Researcher: The target is the Type I restriction enzyme specificity HsdS domain protein from Mycoplasma haemofelis: MSFSKETQDVRYLKFGDVCKIRSGTRFYPQFQTNSGFPIVRVKNIRDGQITTEGLSYCDPKNHNSAIIRQGDIVMARAGRTGVVGINLTGREFFFNENVFKLVPNRRFVTSRYLYLFLSRHQDIKTKLKG

The starting antibody Fv, numbered sequentially along each chain, is: VH: QVQLQQSRAELARPGASVKMSCKASGYTFTSYAMQWVKQRPGQALEWIGYISPEIGFTKNNQKFKDKATLTADKSSSTAYMQLSSLTSDDSAVYYCARISAFKDYWGQGTTLTVSS VL: DIVLTQSPAILSVTPGDSVSLSCRASQSVEAALHWYQQRSHESPRLLITYVTLRASGIPSRFSGNGSGTDFTLNINSVETEDFGMYFCQQTYSTPWTFGGGTKLEIK

Folding the sequences together gives this model.
């Protein structure tokens, strides 16, 4: 529906219409290894970015998780709930159950815009604790 | 059928600049980082840096900070590298490569020859 | 910068031999160590990522092991298409760096 009025159009969208949330897979301690594919946990989300010190690792056969790619936005689900980070590491990761990957609906927002918005709005971060 | 098609070989004089391209197809360009790598004849690979095409973020090897500039054009799915103030030491093959888990993809390389 | 030292520089073998290529890092790179193959006149391709994980489509005769600073690429029963250059790379810390390479050549 197009509008041709002289007033500005205002649209109200639910957060779920703006982006989707992808949860990580539970990381079981008995599958932890000294090598393998890296896993991002809440401790790896610092200062608005993903950090790579102290990564957990697993055999990818034992961990069925979506992948965090370059430029993806993640958010802490537990612990430091609502802390947001963007992946600028040049690397890719699995992530555990305490981390959300945010997938923007490109019809309405870009990843950068979503990251900046969530970094500034405590109320939205609190609602994502669920 | 991911493909990275690099621009043609370049012949340049010392002091000039060149800009190479790496056109991506067969995948979502903005979902992966693109790195650039230098290889002089008979020598090892040397990492130049990478770019995040979604937001234009770059991380460069300090050795190349005044030499190489990495950019990307999302609308054409093309990454670029500009080399400035060329010297004979810049004569090499330059590769672009997509960074991804478990499978990488490389361009065919662009040969740069710098001669007086 | 983290220096990766590969040895030997040249390895001459007959098809069917099994070989090991060494990569030593000047400091720990944890598990962020990868192996590439480069055949003559070709672009590099990923063989092994994160020390032990074979890249997609890589034959099982290639394997890797090691940790921290000492890493090995193993090729069990070398085939004629395996001759060429092999490089290790670390992605633990920028600048990312490559080793000097090992040339695998026919005896």
């Amino acid at each position: 529906m197009s509008f041709s009025k002289e007033t500005q159009d205002v649209r109200y969208l639910k957060f779920g219409d703006v982006c989707k949330i992808r949860s990580g897979t539970r990381f079981y301690p008995q599958f932890q290894t000294n090598s393998g594919f890296p896993i991002v946990r809440v401790k790896n989300i610092r200062d608005g970015q993903i950090t790579t010190e102290g990564l957990s690792y697993c055999d990818p056969k034992n961990h069925n998780s979506a992948i965090i790619r370059q430029g993806d936005i993640v958010m802490a689900r537990a612990g430091r709930t609502g802390v947001v980070g963007i992946n600028l590491t040049g690397r890719e990761f699995f992530f555990n159950e305490n981390v959300f990957k945010l997938v923007p609906n490109r019809r309405f927002v870009t990843s950068r815009y979503l990251y900046l918005f969530l970094s500034r709005h405590q109320d939205i971060k609190t609602k994502l604790k669920g | 059928q991911v493909q990275l098609q690099q621009s043609r070989a370049e012949l340049a004089r010392p002091g000039a600049s060149v800009k190479m391209s790496c056109k991506a197809s067969g995948y979502t360009f903005t979902s992966y980082a693109m790195q650039w790598v230098k290889q002089r004849p008979g020598q090892a690979l040397e990492w130049i840096g990478y770019i995040s095409p979604e937001i234009g973020f770059t991380k460069n090897n300090q050795k190349f900070k005044d030499k190489a500039t990495l950019t990307a054009d999302k609308s054409s799915s093309t990454a670029y590298m500009q080399l400035s103030s060329l010297t004979s030491d810049d004569s090499a093959v330059y590769y672009c490569a997509r960074i991804s888990a478990f499978k990488d993809y490389w361009g065919q390389g662009t040969t740069l020859t710098v001669s007086s | 910068d983290i220096v990766l030292t590969q040895s030997p520089a040249i390895l001459s073998v007959t098809p069917g031999d099994s070989v090991s290529l060494s990569c030593r890092a000047s400091q720990s790179v944890e598990a962020a160590l990868h192996w590439y193959q480069q055949r003559s006149h070709e672009s590099p391709r990923l063989l092994i990522t994160y020390v032990t994980l074979r890249a997609s489509g890589i034959p099982s005769r290639f394997s890797g092991n090691g940790s921290g600073t000492d890493f090995t690429l193993n090729i069990n029963s070398v085939e004629t298409e395996d001759f060429g250059m092999y490089f290790c790379q670390q992605t633990y810390s920028t600048p990312w760096t490559f080793g000097g390479g090992t040339k695998l050549e026919i005896k």

Modeller: All structures and binding outcomes here are computer predictions, judged by a model's score for the interface rather than by measurement.

Researcher: What happens with heavy-chain p.Ile55Trp and light-chain p.Trp96His?

Modeller: The variant scores level with the start, which remains the current lead. In CDR-H2, Ile55 only grazes the target, whereas tryptophan spreads over target Ile73, Ile86, Leu88 and Arg112 and hydrogen-bonds to the Gly71 backbone. Light-chain His96 keeps the contact with target Gly90. Both chains lose hydrogen bonds from their Tyr50, which may offset the gains.

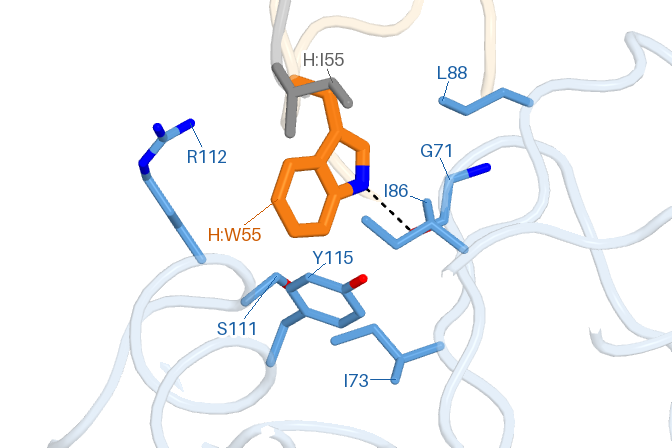
Heavy-chain p.Ile55Trp near target Gly71, Ile86, Leu88 and Arg112, with the old side chain gray, the new one orange and target residues blue. The close-ups each come from a single predicted structure, whose polar contacts are dashed; the text goes by what most predictions agree on, which may be fewer bonds.

Researcher: What about heavy-chain p.Tyr50Arg and p.Phe57Tyr?

Modeller: Computed binding holds steady. Arg50 retains tyrosine's hydrogen bonds to the backbone of target Leu88 and Thr89, though not Gly90, and Tyr57 rests on Leu88 as phenylalanine does. Either long hydrogen-bond donor seems able to serve at position 50.

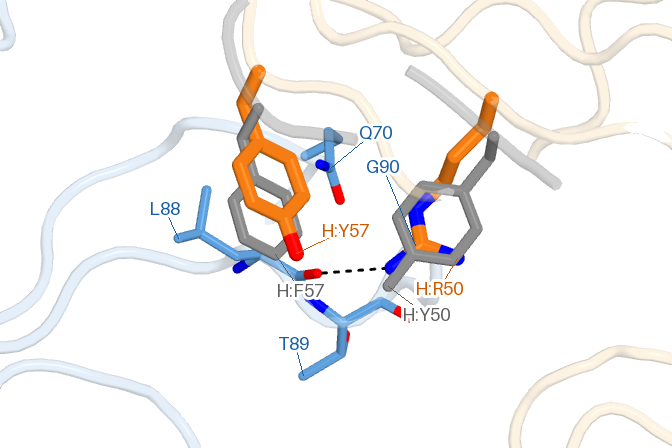
Heavy-chain p.Tyr50Arg and p.Phe57Tyr beside target Leu88, Thr89 and Gly90.

Researcher: And heavy-chain p.Ser31Thr, p.Ala33Phe and p.Glu54Lys?

Modeller: This variant is far inferior by the score, with no reliable placement on the target. In the current lead, Ser31 brushes target Arg69 and Gln70, Ala33 sits against Gln70, and Glu54 forms a salt bridge with Arg106. Phenylalanine may crowd the alanine's space, and lysine may repel Arg106, but their effects cannot be separated.

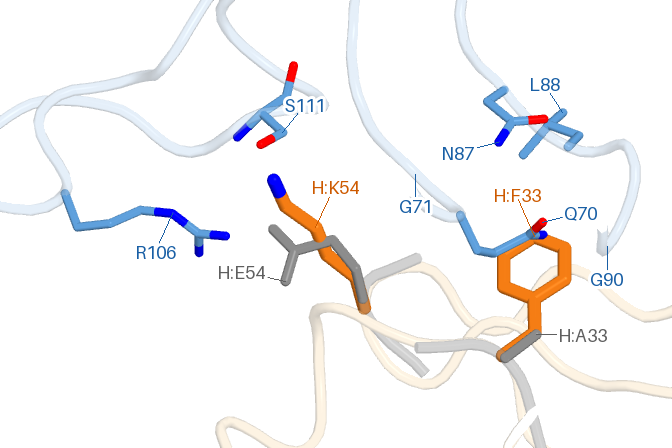
Heavy-chain p.Glu54Lys and p.Ala33Phe, overlaid on the earlier pose, near target Gln70, Gly90 and Arg106.

Researcher: How does light-chain p.Val51Ile fare?

Modeller: Computed binding goes up, making this the current lead. Val51 in CDR-L2 has no consistent target contact, while the longer isoleucine just reaches target Ser35. Neighbouring light-chain Tyr50 also gains packing against target Tyr57. The direct contact is slight, so better seating of the loop may be the cause.

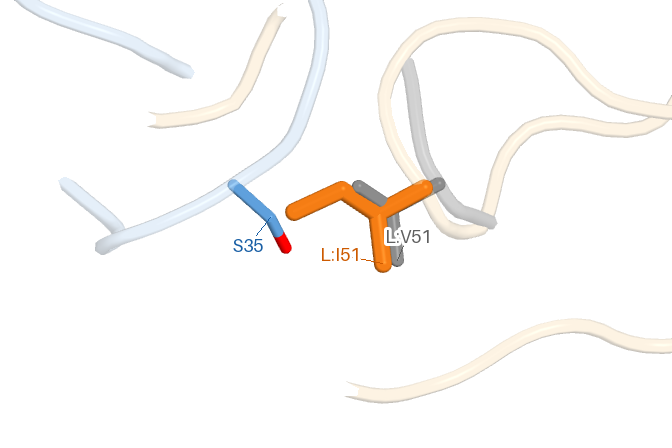
Light-chain p.Val51Ile beside target Ser35.

Researcher: What do heavy-chain p.Ile55Thr and light-chain p.Thr52Lys do?

Modeller: The score is much the same, so neither is kept. The smaller Thr55 loosens the packing on target Leu88 and Arg112, while Lys52 turns a glancing contact with target Ser35 into a hydrogen bond. The changes may cancel, or both may matter little.

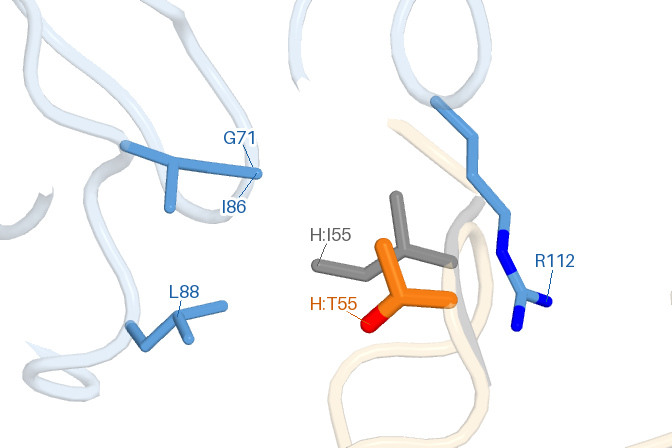
Heavy-chain p.Ile55Thr near target Ile86, Leu88 and Arg112.

Researcher: And light-chain p.Thr91Gln alone?

Modeller: It ties with the current lead. This CDR-L3 residue hydrogen-bonds to target Arg91 through its own backbone, which glutamine does just as threonine does. That probably explains why the swap makes no difference.

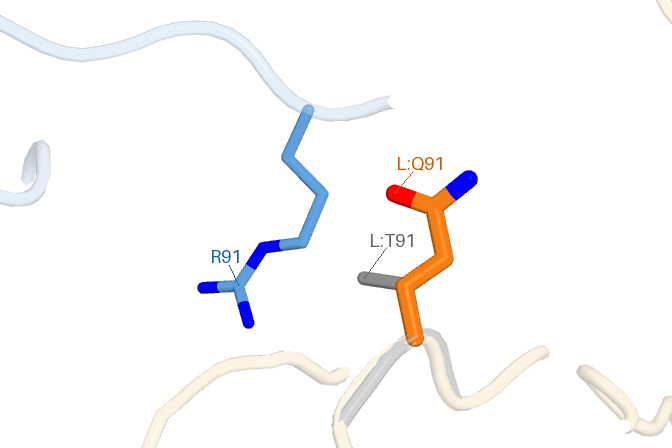
Light-chain p.Thr91Gln beside target Arg91.

Researcher: What comes of heavy-chain p.Tyr32Lys with p.Glu54Leu?

Modeller: The pair is superior by the score, and both enter the current lead. In CDR-H1, Tyr32 lies against target Arg69; lysine brings a like charge near that arginine but forms a salt bridge with target Glu92. Leu54 gives up the salt bridge to target Arg106 and packs on Gly71, where the absence of a side chain leaves backbone accessible. Light-chain Tyr50 also gains a backbone hydrogen bond with target Gly36. Neither mutation can take sole credit, but the Arg106 salt bridge appears dispensable.

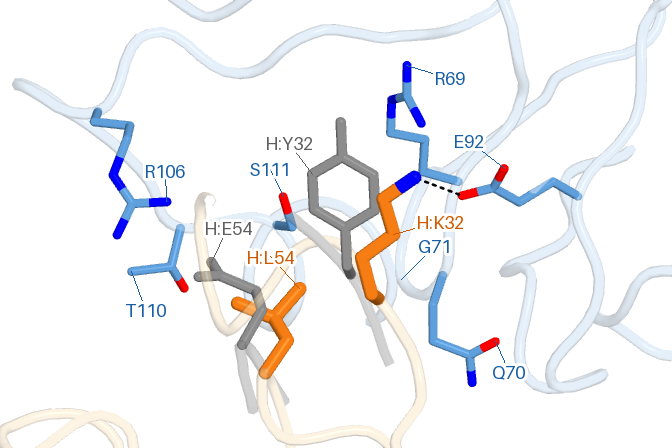
Heavy-chain p.Tyr32Lys and p.Glu54Leu with target Arg69, Gly71, Glu92 and Arg106.

Researcher: How about heavy-chain p.Thr30Phe, p.Ser31Asn and p.Ser52Ile?

Modeller: This scores above the current lead and replaces it. Thr30 only skims target Gln70, whereas Phe30 lies against Arg106, a suitable partner for an aromatic ring. Asn31 keeps serine's backbone hydrogen bond with Gln70 and adds packing on Arg69. Ile52 extends serine's Gln70 contact to the hydrophobic Leu88. Heavy-chain Lys32 loses its salt bridge, while heavy-chain Ser100 now hydrogen-bonds to target Glu92. Broader packing plausibly helps, though no mutation is isolated.

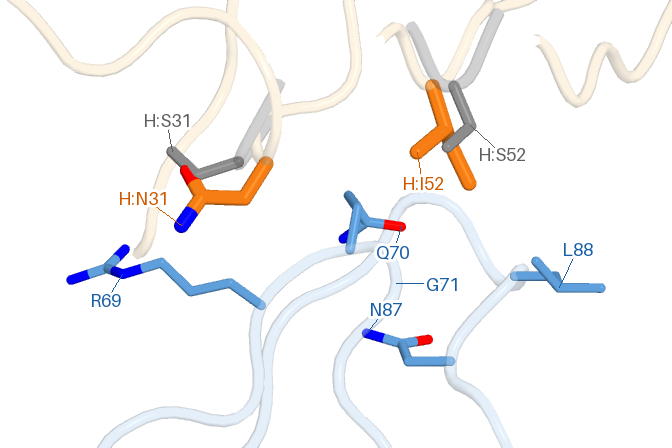
Heavy-chain p.Ser52Ile and p.Ser31Asn near target Arg69, Gln70 and Leu88.

Researcher: What happens with heavy-chain p.Phe30Ser and p.Phe102Arg, plus light-chain p.Leu53Gly?

Modeller: Computed binding goes down, so the current lead stays. Ser30 loses the contact with target Arg106. Arg102 in CDR-H3 still lies on target Phe37 and Pro60, but puts a charge on that nonpolar patch. Gly53 gives up most of leucine's packing on Gly36, Phe37 and Pro60. Poorer hydrophobic coverage there is a likely cause.

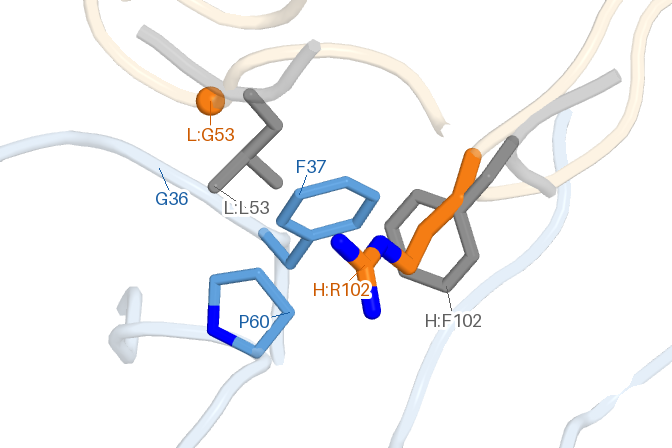
Heavy-chain p.Phe102Arg and light-chain p.Leu53Gly at target Gly36, Phe37 and Pro60.

Researcher: And heavy-chain p.Phe30Pro with p.Gly56Ser?

Modeller: The score hardly moves, and neither is adopted. Pro30 also loses the packing on target Arg106, and position 56 stays clear of the target with either residue. Phe30 therefore seems nonessential, although a new hydrogen bond from the heavy-chain Ile55 backbone to target Arg112 could compensate.

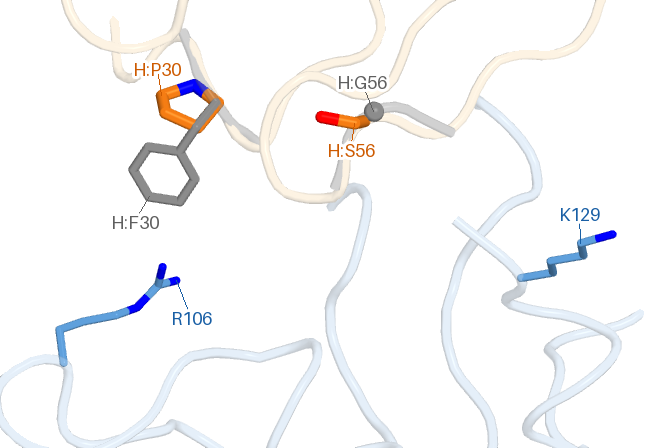
Heavy-chain p.Phe30Pro and p.Gly56Ser with target Arg106 and Lys129.

Researcher: What about heavy-chain p.Ile52Asp and p.Ile55Gln?

Modeller: The variant scores far below the current lead, and its binding position is uncertain. Ile52 normally packs on target Gln70 and Leu88, while Ile55 grazes Ile86 and Leu88. Since position 55 has accepted tryptophan and threonine, I suspect the cost of burying aspartate's charge beside Leu88.

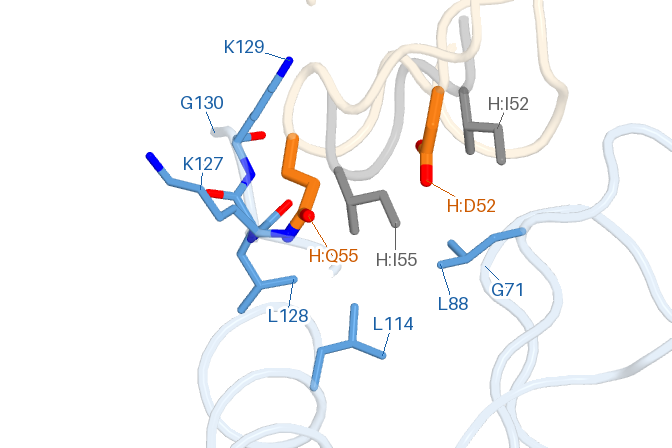
Heavy-chain p.Ile55Gln and p.Ile52Asp, overlaid on the earlier pose, with target Gly71, Leu88 and Leu114.

Researcher: How do heavy-chain p.Ile52Thr and light-chain p.Ala32Gln compare?

Modeller: They are on a par with the current lead, which stays. Thr52 keeps the contact with target Gln70 but loses Leu88. In CDR-L1, Ala32 scarcely reaches target Arg91, while glutamine hydrogen-bonds to target Tyr57 and the backbone of target Thr52. Those gains may mask a loss, but a small, uncharged residue appears acceptable at heavy-chain position 52.

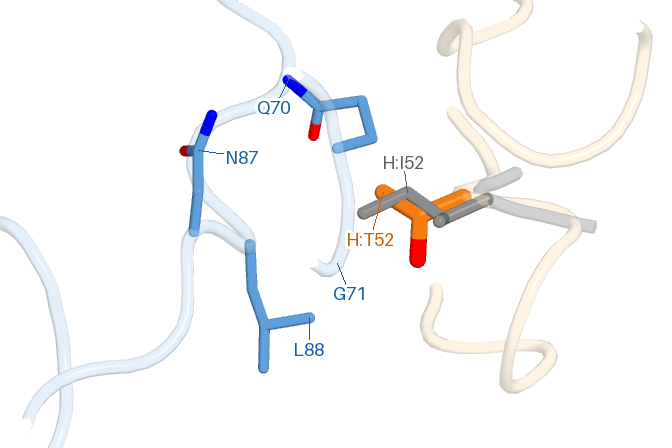
Heavy-chain p.Ile52Thr near target Gln70 and Leu88.

Researcher: And heavy-chain p.Tyr50Ser with p.Ile52Asp?

Modeller: Computed binding goes down sharply, and no dependable pose emerges. Serine is probably too short to reproduce Tyr50's hydrogen bonds to the target backbone from Leu88 to Gly90. Aspartate again replaces the isoleucine packed on Gln70 and Leu88, strengthening the suspicion against it, although it never appears alone.

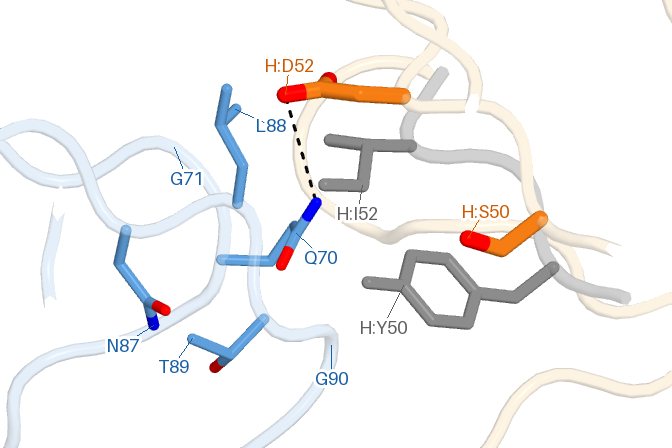
Heavy-chain p.Ile52Asp and p.Tyr50Ser beside target Gln70, Leu88, Thr89 and Gly90.

Researcher: What do heavy-chain p.Ile52Phe and p.Phe57Leu do alongside light-chain p.Tyr92Pro?

Modeller: By the score they are greatly inferior, with no trustworthy arrangement of the complex. In the current lead, Ile52 and Phe57 both contact target Leu88, and Tyr92 rests on target Glu53. A ring at 52 may be too bulky, leucine may cover Leu88 less well, and proline may distort CDR-L3. Any of these could be responsible.

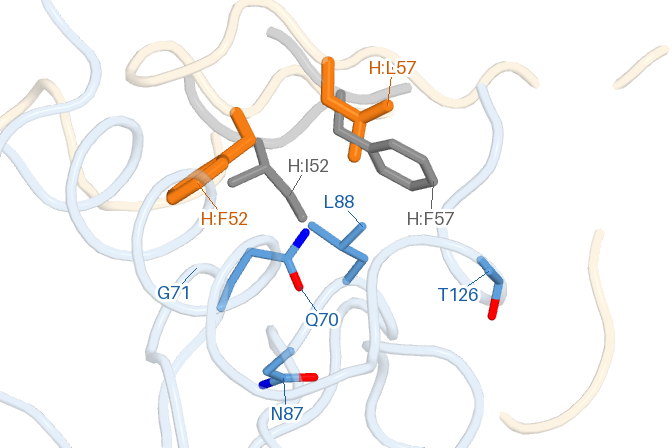
Heavy-chain p.Ile52Phe and p.Phe57Leu near target Gln70 and Leu88.

Researcher: Which design is best overall?

Modeller: The current lead, carrying light-chain p.Val51Ile and heavy-chain p.Thr30Phe, p.Ser31Asn, p.Tyr32Lys, p.Ser52Ile and p.Glu54Leu. It scores far above the start, with a confidently predicted interface: VH: QVQLQQSRAELARPGASVKMSCKASGYTFFNKAMQWVKQRPGQALEWIGYIIPLIGFTKNNQKFKDKATLTADKSSSTAYMQLSSLTSDDSAVYYCARISAFKDYWGQGTTLTVSS VL: DIVLTQSPAILSVTPGDSVSLSCRASQSVEAALHWYQQRSHESPRLLITYITLRASGIPSRFSGNGSGTDFTLNINSVETEDFGMYFCQQTYSTPWTFGGGTKLEIK

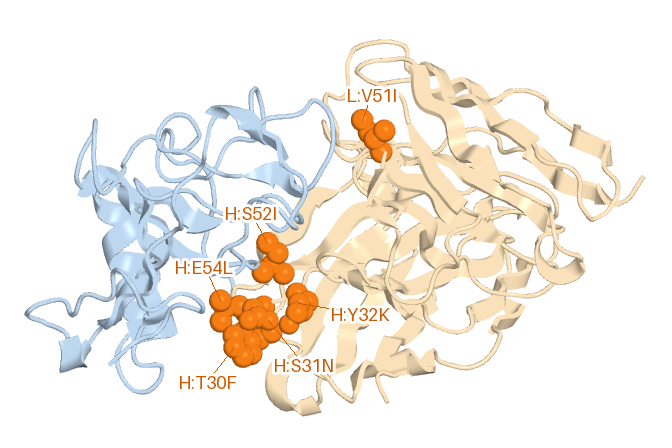
The whole final complex, with the target pale blue, the binder pale orange and side chains that differ from the start as orange spheres.

Researcher: What does this target want from a binder?

Modeller: The predictions favor hydrophobic cover over target Phe37 and Pro60, supplied by heavy-chain Phe102 and light-chain Tyr50 and Leu53, with light-chain Ile51 beside target Ser35. Along target Leu88 to Gly90, they favor a long hydrogen-bond donor at heavy-chain 50, a compact uncharged residue at 52 and an aromatic at 57. Around target Arg69 to Gly71, the preferred heavy-chain combination is Asn31, Lys32, a small Ala33 and nonpolar Leu54. Backbone hydrogen bonds from heavy-chain Ala101 to target Glu92 and from light-chain Thr91 to target Arg91 complete the interface.

They argue against charge or bulk at heavy-chain 52, a short side chain at heavy-chain 50, a ring at heavy-chain 33 combined with lysine at 54, and stripping the cover from target Phe37. Those warnings all come from combined mutations, so each position's share remains an inference.